# Reading a Nanobody Interface with a Bacterial HTH-like Domain

The target is a bacterial protein containing an HTH-like (helix-turn-helix-like) domain, and the sequence here may be just one domain of it.

Target sequence: MINAKTLQAIRTAIDSAPRNAYVAELHLQIVKYANELQPLSGKAFCEALGISQAYGTEFTKMLKIAPRLRLAGMDQTRI

The binder is a nanobody, a single antibody domain with three variable loops, CDR1 to CDR3. Numbering runs sequentially along each chain rather than following an antibody scheme.

Starting design: EVQLVESGGGVVQPGGSLRLSCVASRIIFNLDLMAWYRQTPGNQRDWLATIFENDSKTYADSVKGRFTVSRDNAKNTVYLQMNSLRPEDTALYYCRDFTYDYWGQGTLVTVSS

Folding the sequences together gives this model.
Amino acid sequence: MINAKTLQAIRTAIDSAPRNAYVAELHLQIVKYANELQPLSGKAFCEALGISQAYGTEFTKMLKIAPRLRLAGMDQTRI
Amino acid sequence: EVQLVESGGGVVQPGGSLRLSCVASRIIFNLDLMAWYRQTPGNQRDWLATIFENDSKTYADSVKGRFTVSRDNAKNTVYLQMNSLRPEDTALYYCRDFTYDYWGQGTLVTVSS
């Protein structure tokens, strides 16, 4: 079960980002919500958000790095 | 148990229009994050459109400008308005709920002369 408000928050954040920071914002949002996003495939993530399927790989990459960032002290509530 | 029920499919000539409906039939269902897909035999389901709780909408390039997704929360229904239909739009059309990962049974659309 996926929280629709989480996906809506991600959509809002990437839509509000400057054009030259869109991908950076997408990466940050995936890292921020990584624990909740674990059930989704990259394909399903892109379909839910209505973004290019090319970002499925970025989704997988960011999910892989998020646990290490959390262990290093990242506070997901401040990003 | 939540069921999604699509309806509104049928046979239509090229250039015609259809409106599909997706109704949640058993449990109060707020339709927070819904999508439409279609499938031809032997192929994966293709994503067409997503509608968010805040009513923002996204579309696949293949249908942008021809299809419109909308929602009526009072009726627990999501719609897909399909205009300027083409033979390649012939498919079984599904709605999907991302929150609970439910799918409907599908409704068949045939576009032929």

The site has two parts: the target's N-terminal residues and the helix that follows, and a second helical stretch, Lys43 to Leu49, leading into a loop at Gly50. The binder's CDR1 and CDR2 meet the first helix, CDR3 reaches the N-terminus, and framework residues join CDR2 and CDR3 around target Glu47.

Every structure and outcome here is a computed prediction, untested by experiment. Each step makes substitutions in the working design, the best so far, and is compared with it.

## CDR2 and its neighbouring loops

Step 1 is Phe52Tyr, in CDR2. As long as it is included, the binder is predicted to underperform the working design. Phe52 lies against target Leu7, Gln8, Arg11 and Leu49, bridging both helices. Tyrosine instead hydrogen-bonds to the backbone of target Ala48 and Leu49 and gives up the first helix, while binder Asn54 loses its backbone hydrogen bond to target Gln8. Satisfying the hydroxyl apparently costs the ring a better position.

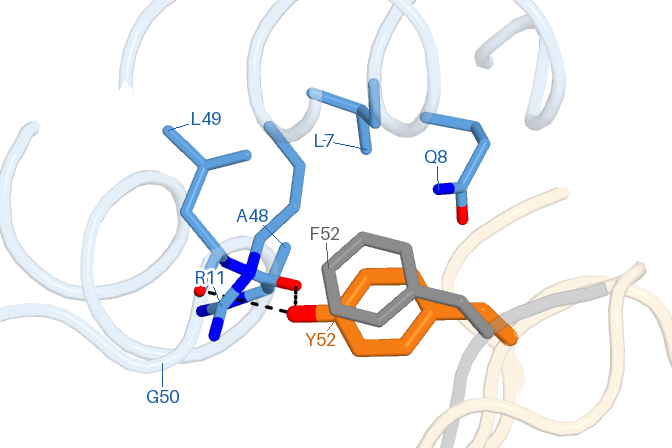
Phe52Tyr near target Leu7, Gln8, Arg11, Ala48 and Leu49, with the old side chain gray, the new one orange and target residues blue. Dashes in these pictures mark polar contacts in a single prediction; the discussion ignores those that don't recur across predictions.

Step 2 is Thr50Leu/Thr99Ile/Tyr100Met. Under this variant, interaction is predicted to be strongly disfavoured, and no reliable pose emerges. In CDR2, Thr50 hydrogen-bonds to the backbone of target Glu47, which a leucine side chain cannot do. In CDR3, Thr99 pairs backbones with target Ile2, and Tyr100 rests on target Met1. Any of the three changes could be responsible.

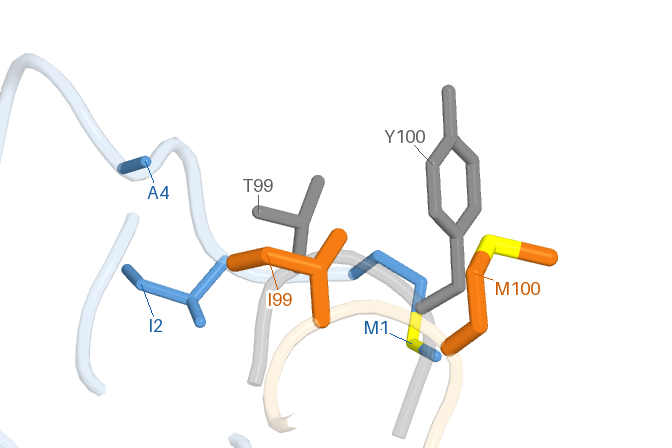
Thr99Ile and Tyr100Met beside target Met1, Ile2 and Ala4.

Step 3 is Phe52Leu/Asn54Asp/Phe98Leu. The variant probably binds far worse, according to the prediction, and its placement is uncertain. Two aromatic rings go at once: Phe52 between the helices, and CDR3's Phe98 over target Glu47 and Ala48. Smaller leucines may leave those surfaces poorly covered, but a new charge beside target Gln8 complicates the reading.

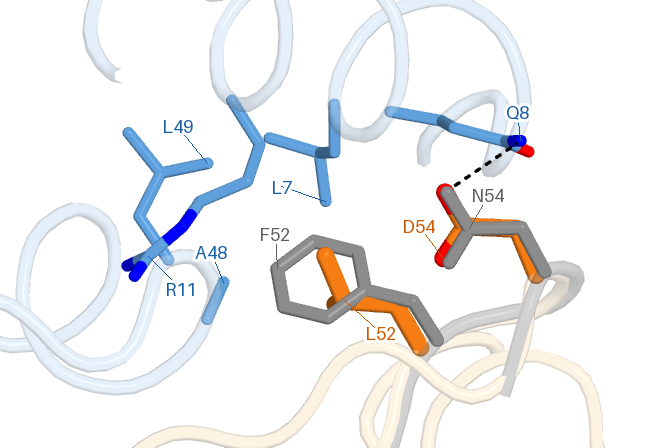
Phe52Leu and Asn54Asp with target Leu7, Gln8, Arg11 and Leu49.

Step 4 is Leu33Asp/Phe98Leu. The computed binding call is a large loss, again without a dependable pose. Leu33, in CDR1, sits against target Ala4 and Leu7, nonpolar residues that offer a carboxylate no partner. Burying that charge is plausibly costly, though the Phe98 ring disappears too.

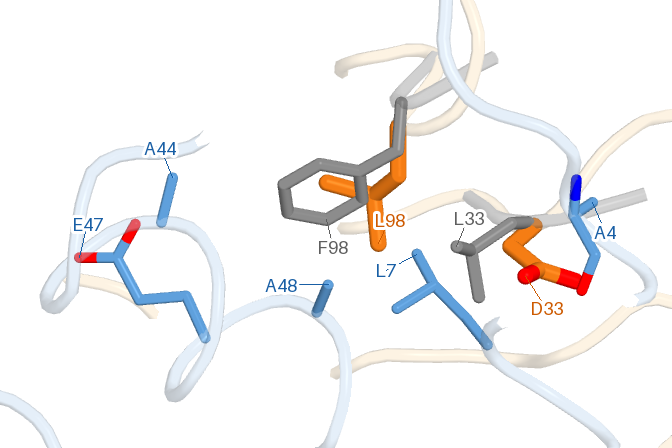
Leu33Asp and Phe98Leu laid onto the earlier pose, with target Ala4, Leu7, Glu47 and Ala48.

Step 5 is Ser56Arg, in CDR2. Predicted affinity improves over the working design. Serine makes no steady contact, whereas arginine reaches target Asp15 to form a salt bridge and lies along target Arg11. The bridge and added packing seem to outweigh having two positive charges close together. Arg56 is carried forward.

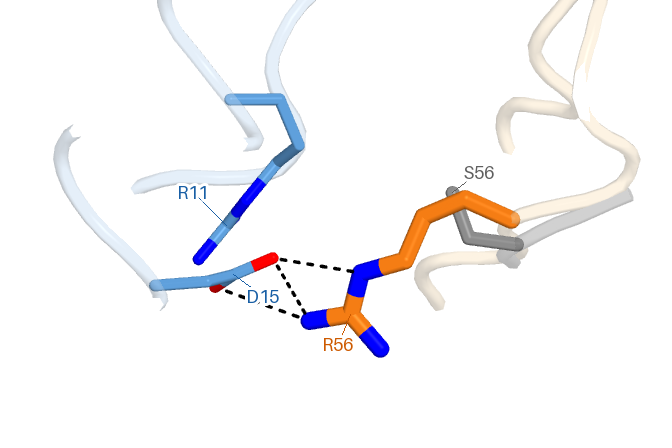
Ser56Arg beside target Arg11 and Asp15.

## CDR3 and the contact at target Gln8

Step 6 is Phe98Thr. With it included, the binder is expected to fall far behind the working design. The ring covers target Ala44, Glu47 and Ala48, and with threonine the complex cannot be placed confidently. This single substitution isolates position 98: the small alanines probably leave room that a broad hydrophobic side chain must fill.

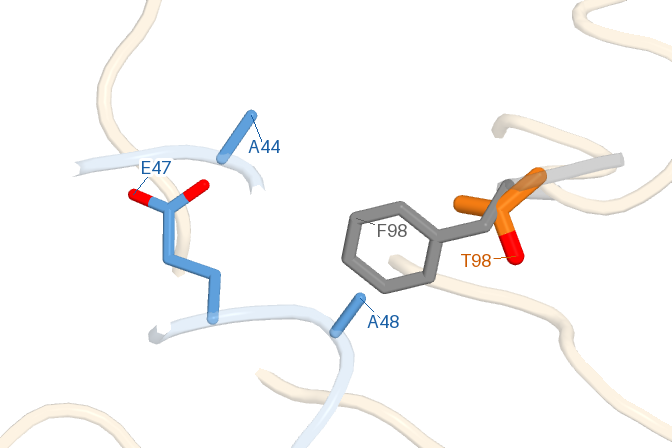
Phe98Thr against target Ala44, Glu47 and Ala48.

Step 7 is Asn54Glu. Under this variant, the modelled interaction is heavily disfavoured, with no trustworthy pose. Asn54 nestles against target Gln8 and hydrogen-bonds to it through the binder's backbone. Glutamate keeps that backbone, so its extra length or its charge presumably disturbs the local fit.

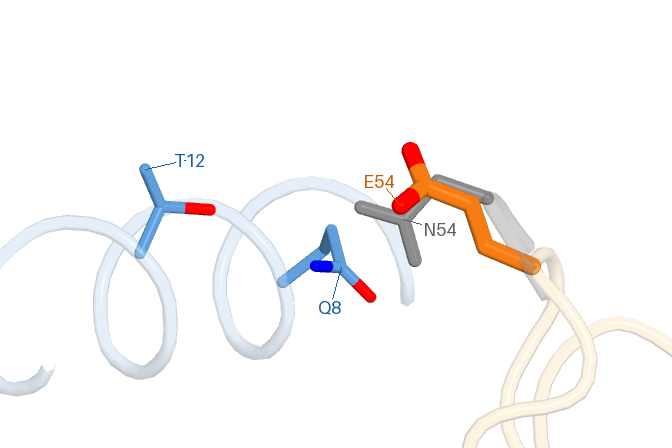
Asn54Glu near target Gln8 and Thr12.

Step 8 is Ile28Asp/Thr99Val. The variant is predicted to bind better. Position 28, in CDR1, has no steady target contact before or after. Valine, similar in shape to threonine, keeps the backbone hydrogen bond to target Ile2 but no longer touches target Met1. These contacts do not explain the gain, and neither substitution can claim it alone. Both enter the working design.

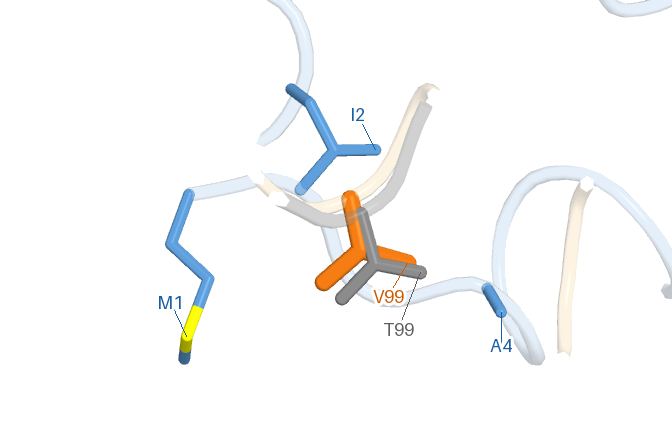
Thr99Val beside target Met1, Ile2 and Ala4.

Step 9 is Asn54Asp. The predicted binding call is essentially no change. Aspartate preserves both the packing and the backbone hydrogen bond at target Gln8, and binder Arg56 now also touches target Thr12. Negative charge is thus tolerated, which points to length as the trouble in step 7 and to the leucines in step 3. The working design keeps Asn54.

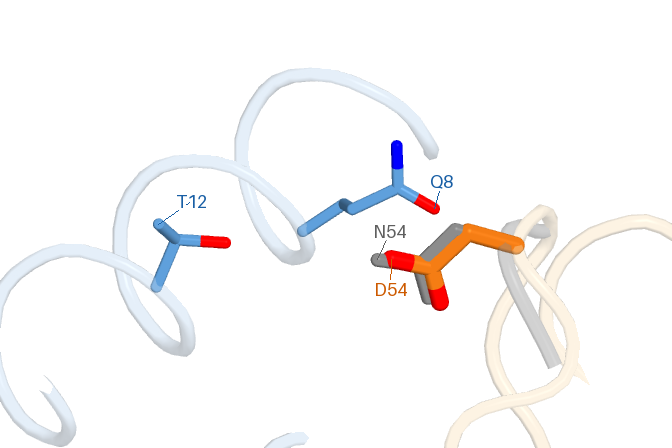
Asn54Asp near target Gln8 and Thr12.

## The flanks of CDR2, and CDR1

Step 10 is Phe52Leu/Thr58Val/Arg96Tyr. Computed affinity declines steeply, and the pose is unresolved. The variant removes the ring between the helices, the hydroxyl of CDR2's Thr58 beside target Gly50, and the salt bridge from CDR3's Arg96 to target Glu47. Tyrosine cannot replace that charge, but the three effects are inseparable here.

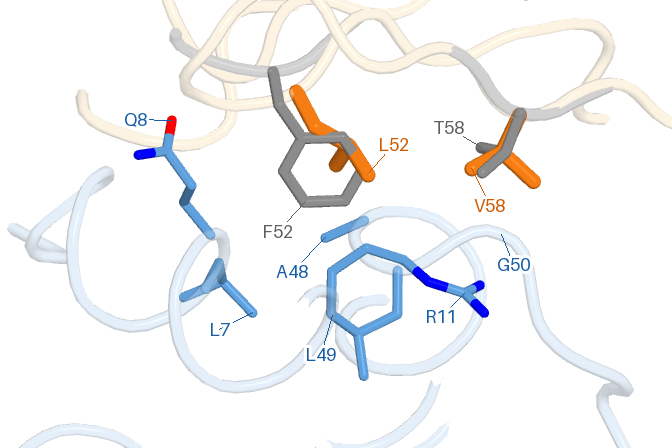
Phe52Leu and Thr58Val laid onto the earlier pose, with target Leu7, Arg11, Leu49 and Gly50.

Step 11 is Thr58Lys. As long as lysine is there, the binder is predicted to trail the working design by a wide margin. Threonine rests on target Gly50, while the variant finds no convincing pose. Lysine may bring unwelcome positive charge toward target Arg11, which already has binder Arg56 nearby.

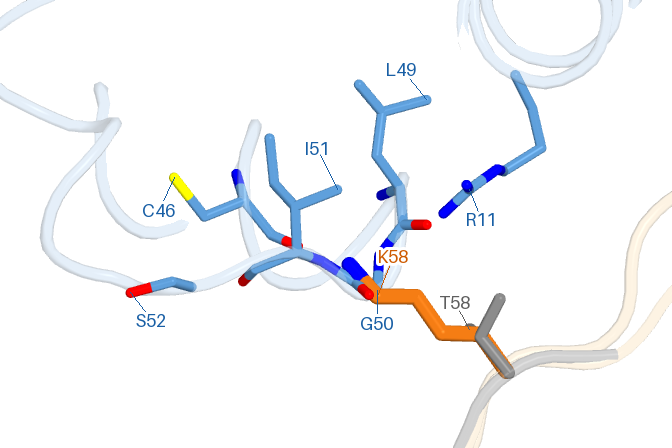
Thr58Lys laid onto the earlier pose, with target Arg11, Leu49, Gly50 and Ile51.

Step 12 is Asn54Leu. Interaction under this variant is computed to be strongly disfavoured. Leucine only grazes target Gln8, and the backbone hydrogen bond is gone. Taken with aspartate and glutamate, this suggests that position 54 needs to be both short and polar, perhaps to hold the loop's shape.

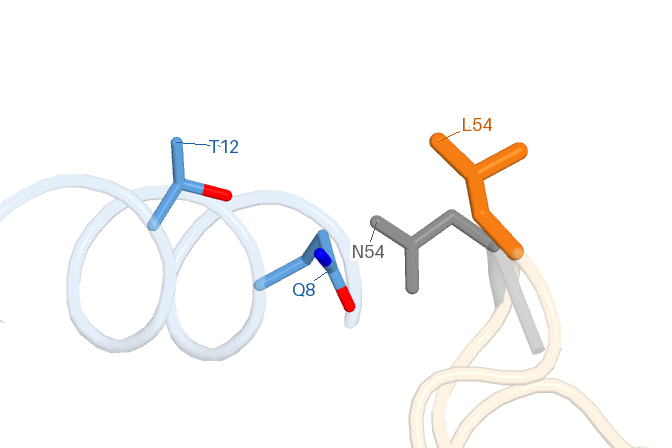
Asn54Leu near target Gln8 and Thr12.

Step 13 is Asp32Thr, in CDR1. The variant probably binds much worse, the prediction says. Both side chains merely brush target Ala4, so the differences lie elsewhere. Binder Leu33 gains contact with target Ala48, but Glu53 loses its salt bridge to target Lys5, and Asn54 its hydrogen bond to target Gln8. Position 32 may therefore influence how CDR2 meets the first helix.

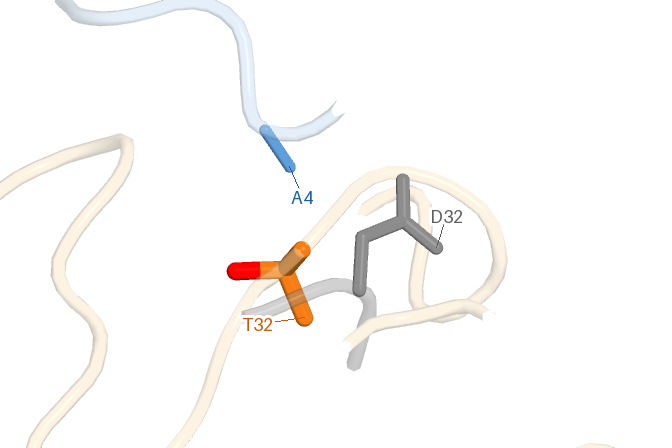
Asp32Thr beside target Ala4.

## Around target Glu47 and Gly50

Step 14 is Thr58Ile/Arg96Ser/Tyr100Phe. The modelled binding call is a large loss, with no well-defined complex. The original residues contact target Gly50, Glu47 and Met1, respectively. As in step 10, the Arg96 salt bridge is removed, making it a suspect, although both variants also put a beta-branched hydrocarbon at position 58.

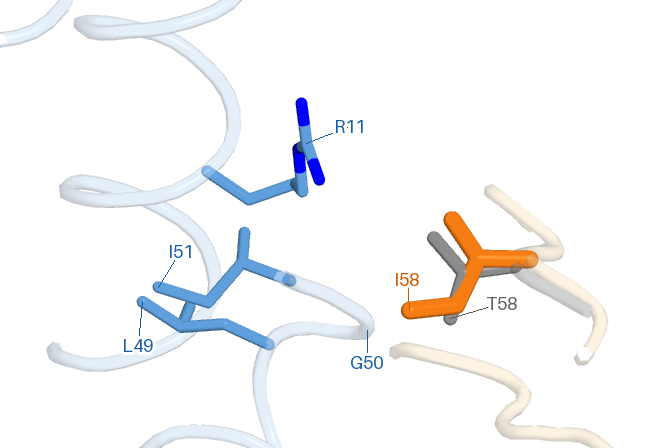
Thr58Ile laid onto the earlier pose, with target Arg11, Leu49, Gly50 and Ile51.

Step 15 is Thr50Asp/Phe52His/Phe98Asn. Predicted affinity drops far below that of the working design, and no credible pose remains. Both phenylalanines give way to polar residues on largely nonpolar surfaces. Aspartate, meanwhile, puts negative charge where Thr50 bonds to the backbone of target Glu47. Each change could plausibly hurt.

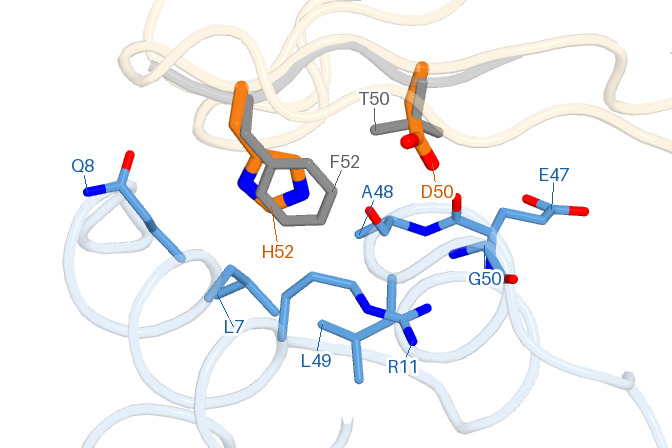
Thr50Asp and Phe52His laid onto the earlier pose, with target Leu7, Arg11, Glu47 and Ala48.

Step 16 is Phe98Met/Val99Ile/Tyr100Lys. With these included, the binder is expected to underperform badly. Methionine still covers target Glu47 and Ala48. Isoleucine touches target Ile2 and Ala4 but loses the backbone hydrogen bond, and lysine abandons target Met1. Binder Leu33 and Glu53 also lose packing on target Ala4 and Lys5, respectively. The hold on the N-terminal end seems to loosen as a whole.

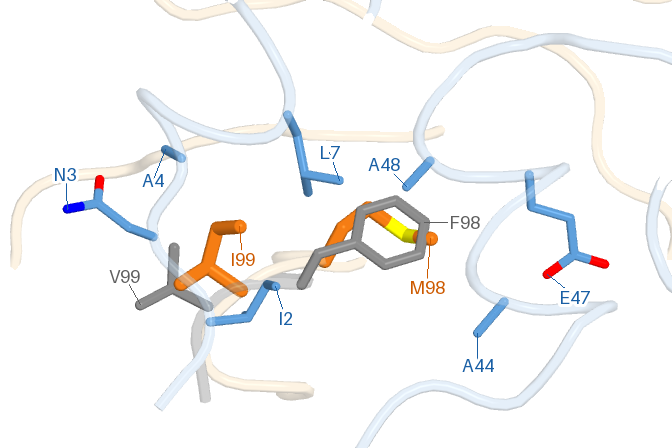
Phe98Met and Val99Ile with target Ile2, Ala4, Glu47 and Ala48.

Step 17 is Thr50Pro. Under this variant, the predicted interaction is greatly disfavoured. Proline cannot donate a hydrogen bond to the backbone of target Glu47, and it lies against target Gly50 in a shifted pose. Binder Phe52 leaves target Leu7 and Gln8 for Gly50, which framework Trp47 no longer touches. New hydrogen bonds, from binder Asp32 to target Arg11 and binder Asn54 to target Asp15, do not compensate. Thr50 appears to help set the alignment.

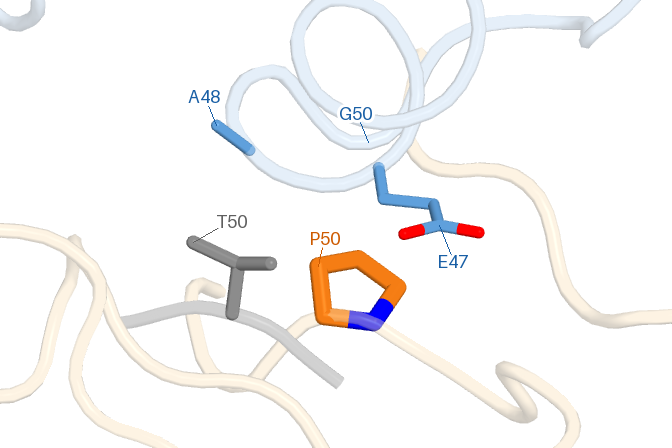
Thr50Pro with target Glu47, Ala48 and Gly50.

Step 18 is Phe29Tyr/Asp32Glu/Thr58Leu. The variant binds better, by the computed estimate. Position 29, in CDR1, stays clear of the target. Glu32 keeps the negative charge and reaches far enough to rest on target Ala4, while Leu58 adds target Arg11 to the Gly50 contact. The added reach may outweigh packing lost between binder Leu33, Phe52 and Glu53 and target Ala4, Leu49 and Lys5, respectively. The credit cannot be divided, and all three are carried forward.

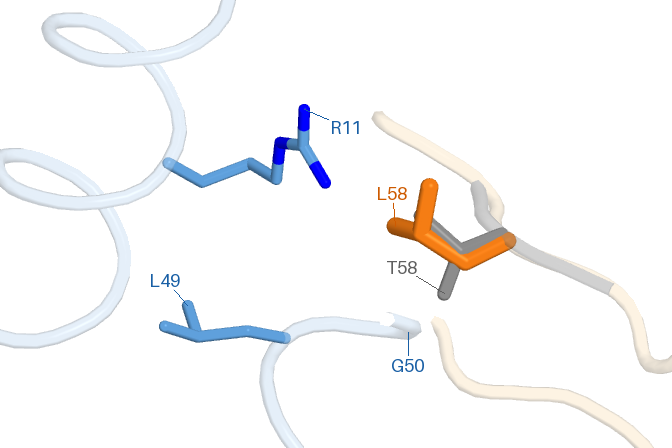
Thr58Leu with target Arg11, Leu49 and Gly50.

Step 19 is Asn30Arg/Glu32Gly/Leu58Thr. The predicted binding call is a loss. Position 30, in CDR1, makes no steady contact either way. Glycine gives up target Ala4, and threonine touches only target Gly50, although binder Phe52 regains target Leu49 and Arg56 leans on target Arg11. This supports a role for Glu32, Leu58 or both, without isolating either.

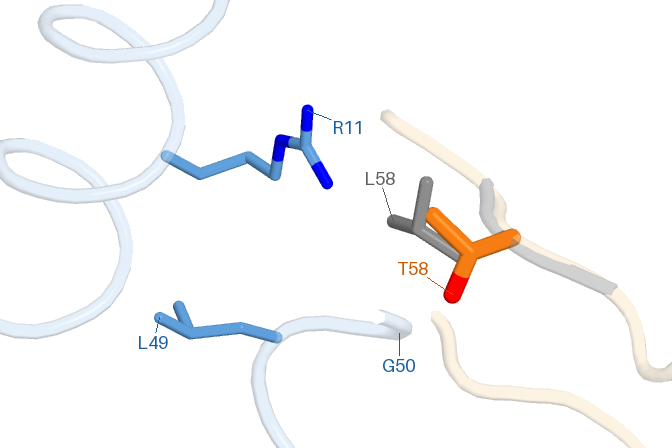
Leu58Thr with target Arg11, Leu49 and Gly50.

## The whole interface

The best design is that of step 18, carrying Ile28Asp/Phe29Tyr/Asp32Glu/Ser56Arg/Thr58Leu/Thr99Val. It is predicted to bind far better than the start, with a confidently modelled interface.

Final design: EVQLVESGGGVVQPGGSLRLSCVASRIDYNLELMAWYRQTPGNQRDWLATIFENDRKLYADSVKGRFTVSRDNAKNTVYLQMNSLRPEDTALYYCRDFVYDYWGQGTLVTVSS

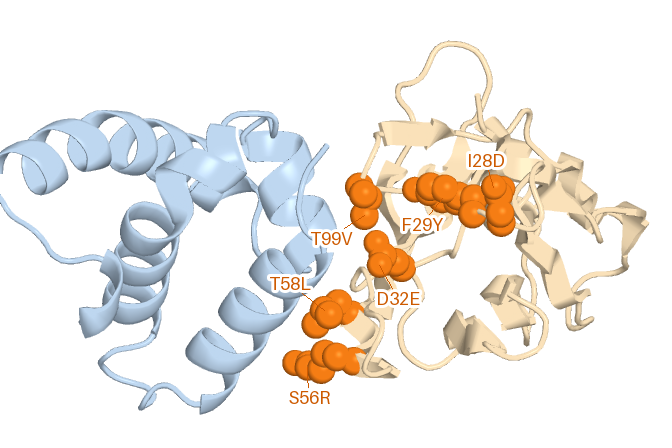
The whole final complex, target pale blue and binder pale orange, with side chains that differ from the start as orange spheres.

The predictions favour a hydrophobic centre: phenylalanine at binder position 52 against target Leu7, Gln8 and Arg11, another at 98 over target Glu47 and Ala48, and Leu33 on target Leu7. Around target Glu47, they favour keeping the hydrogen bonds from binder Tyr37, Trp47 and Thr50 and the salt bridge from Arg96. Of these, only Thr50 is tested alone, and the two framework residues are never varied.

Along the first helix, the favoured binder has a short polar residue at 54, an acidic one at 32, Glu53 facing target Lys5, and Arg56 reaching target Asp15. Leu58 spans target Arg11 and Gly50, while Val99 bonds to the backbone of target Ile2 and Tyr100 covers target Met1.

The predictions discourage tyrosine at binder position 52, a small polar residue at 98, proline at 50, glutamate or leucine at 54, threonine at 32 and lysine at 58. Overall, they favour extending contacts at the rim while preserving the central rings and the hydrogen bonds to the target's backbone.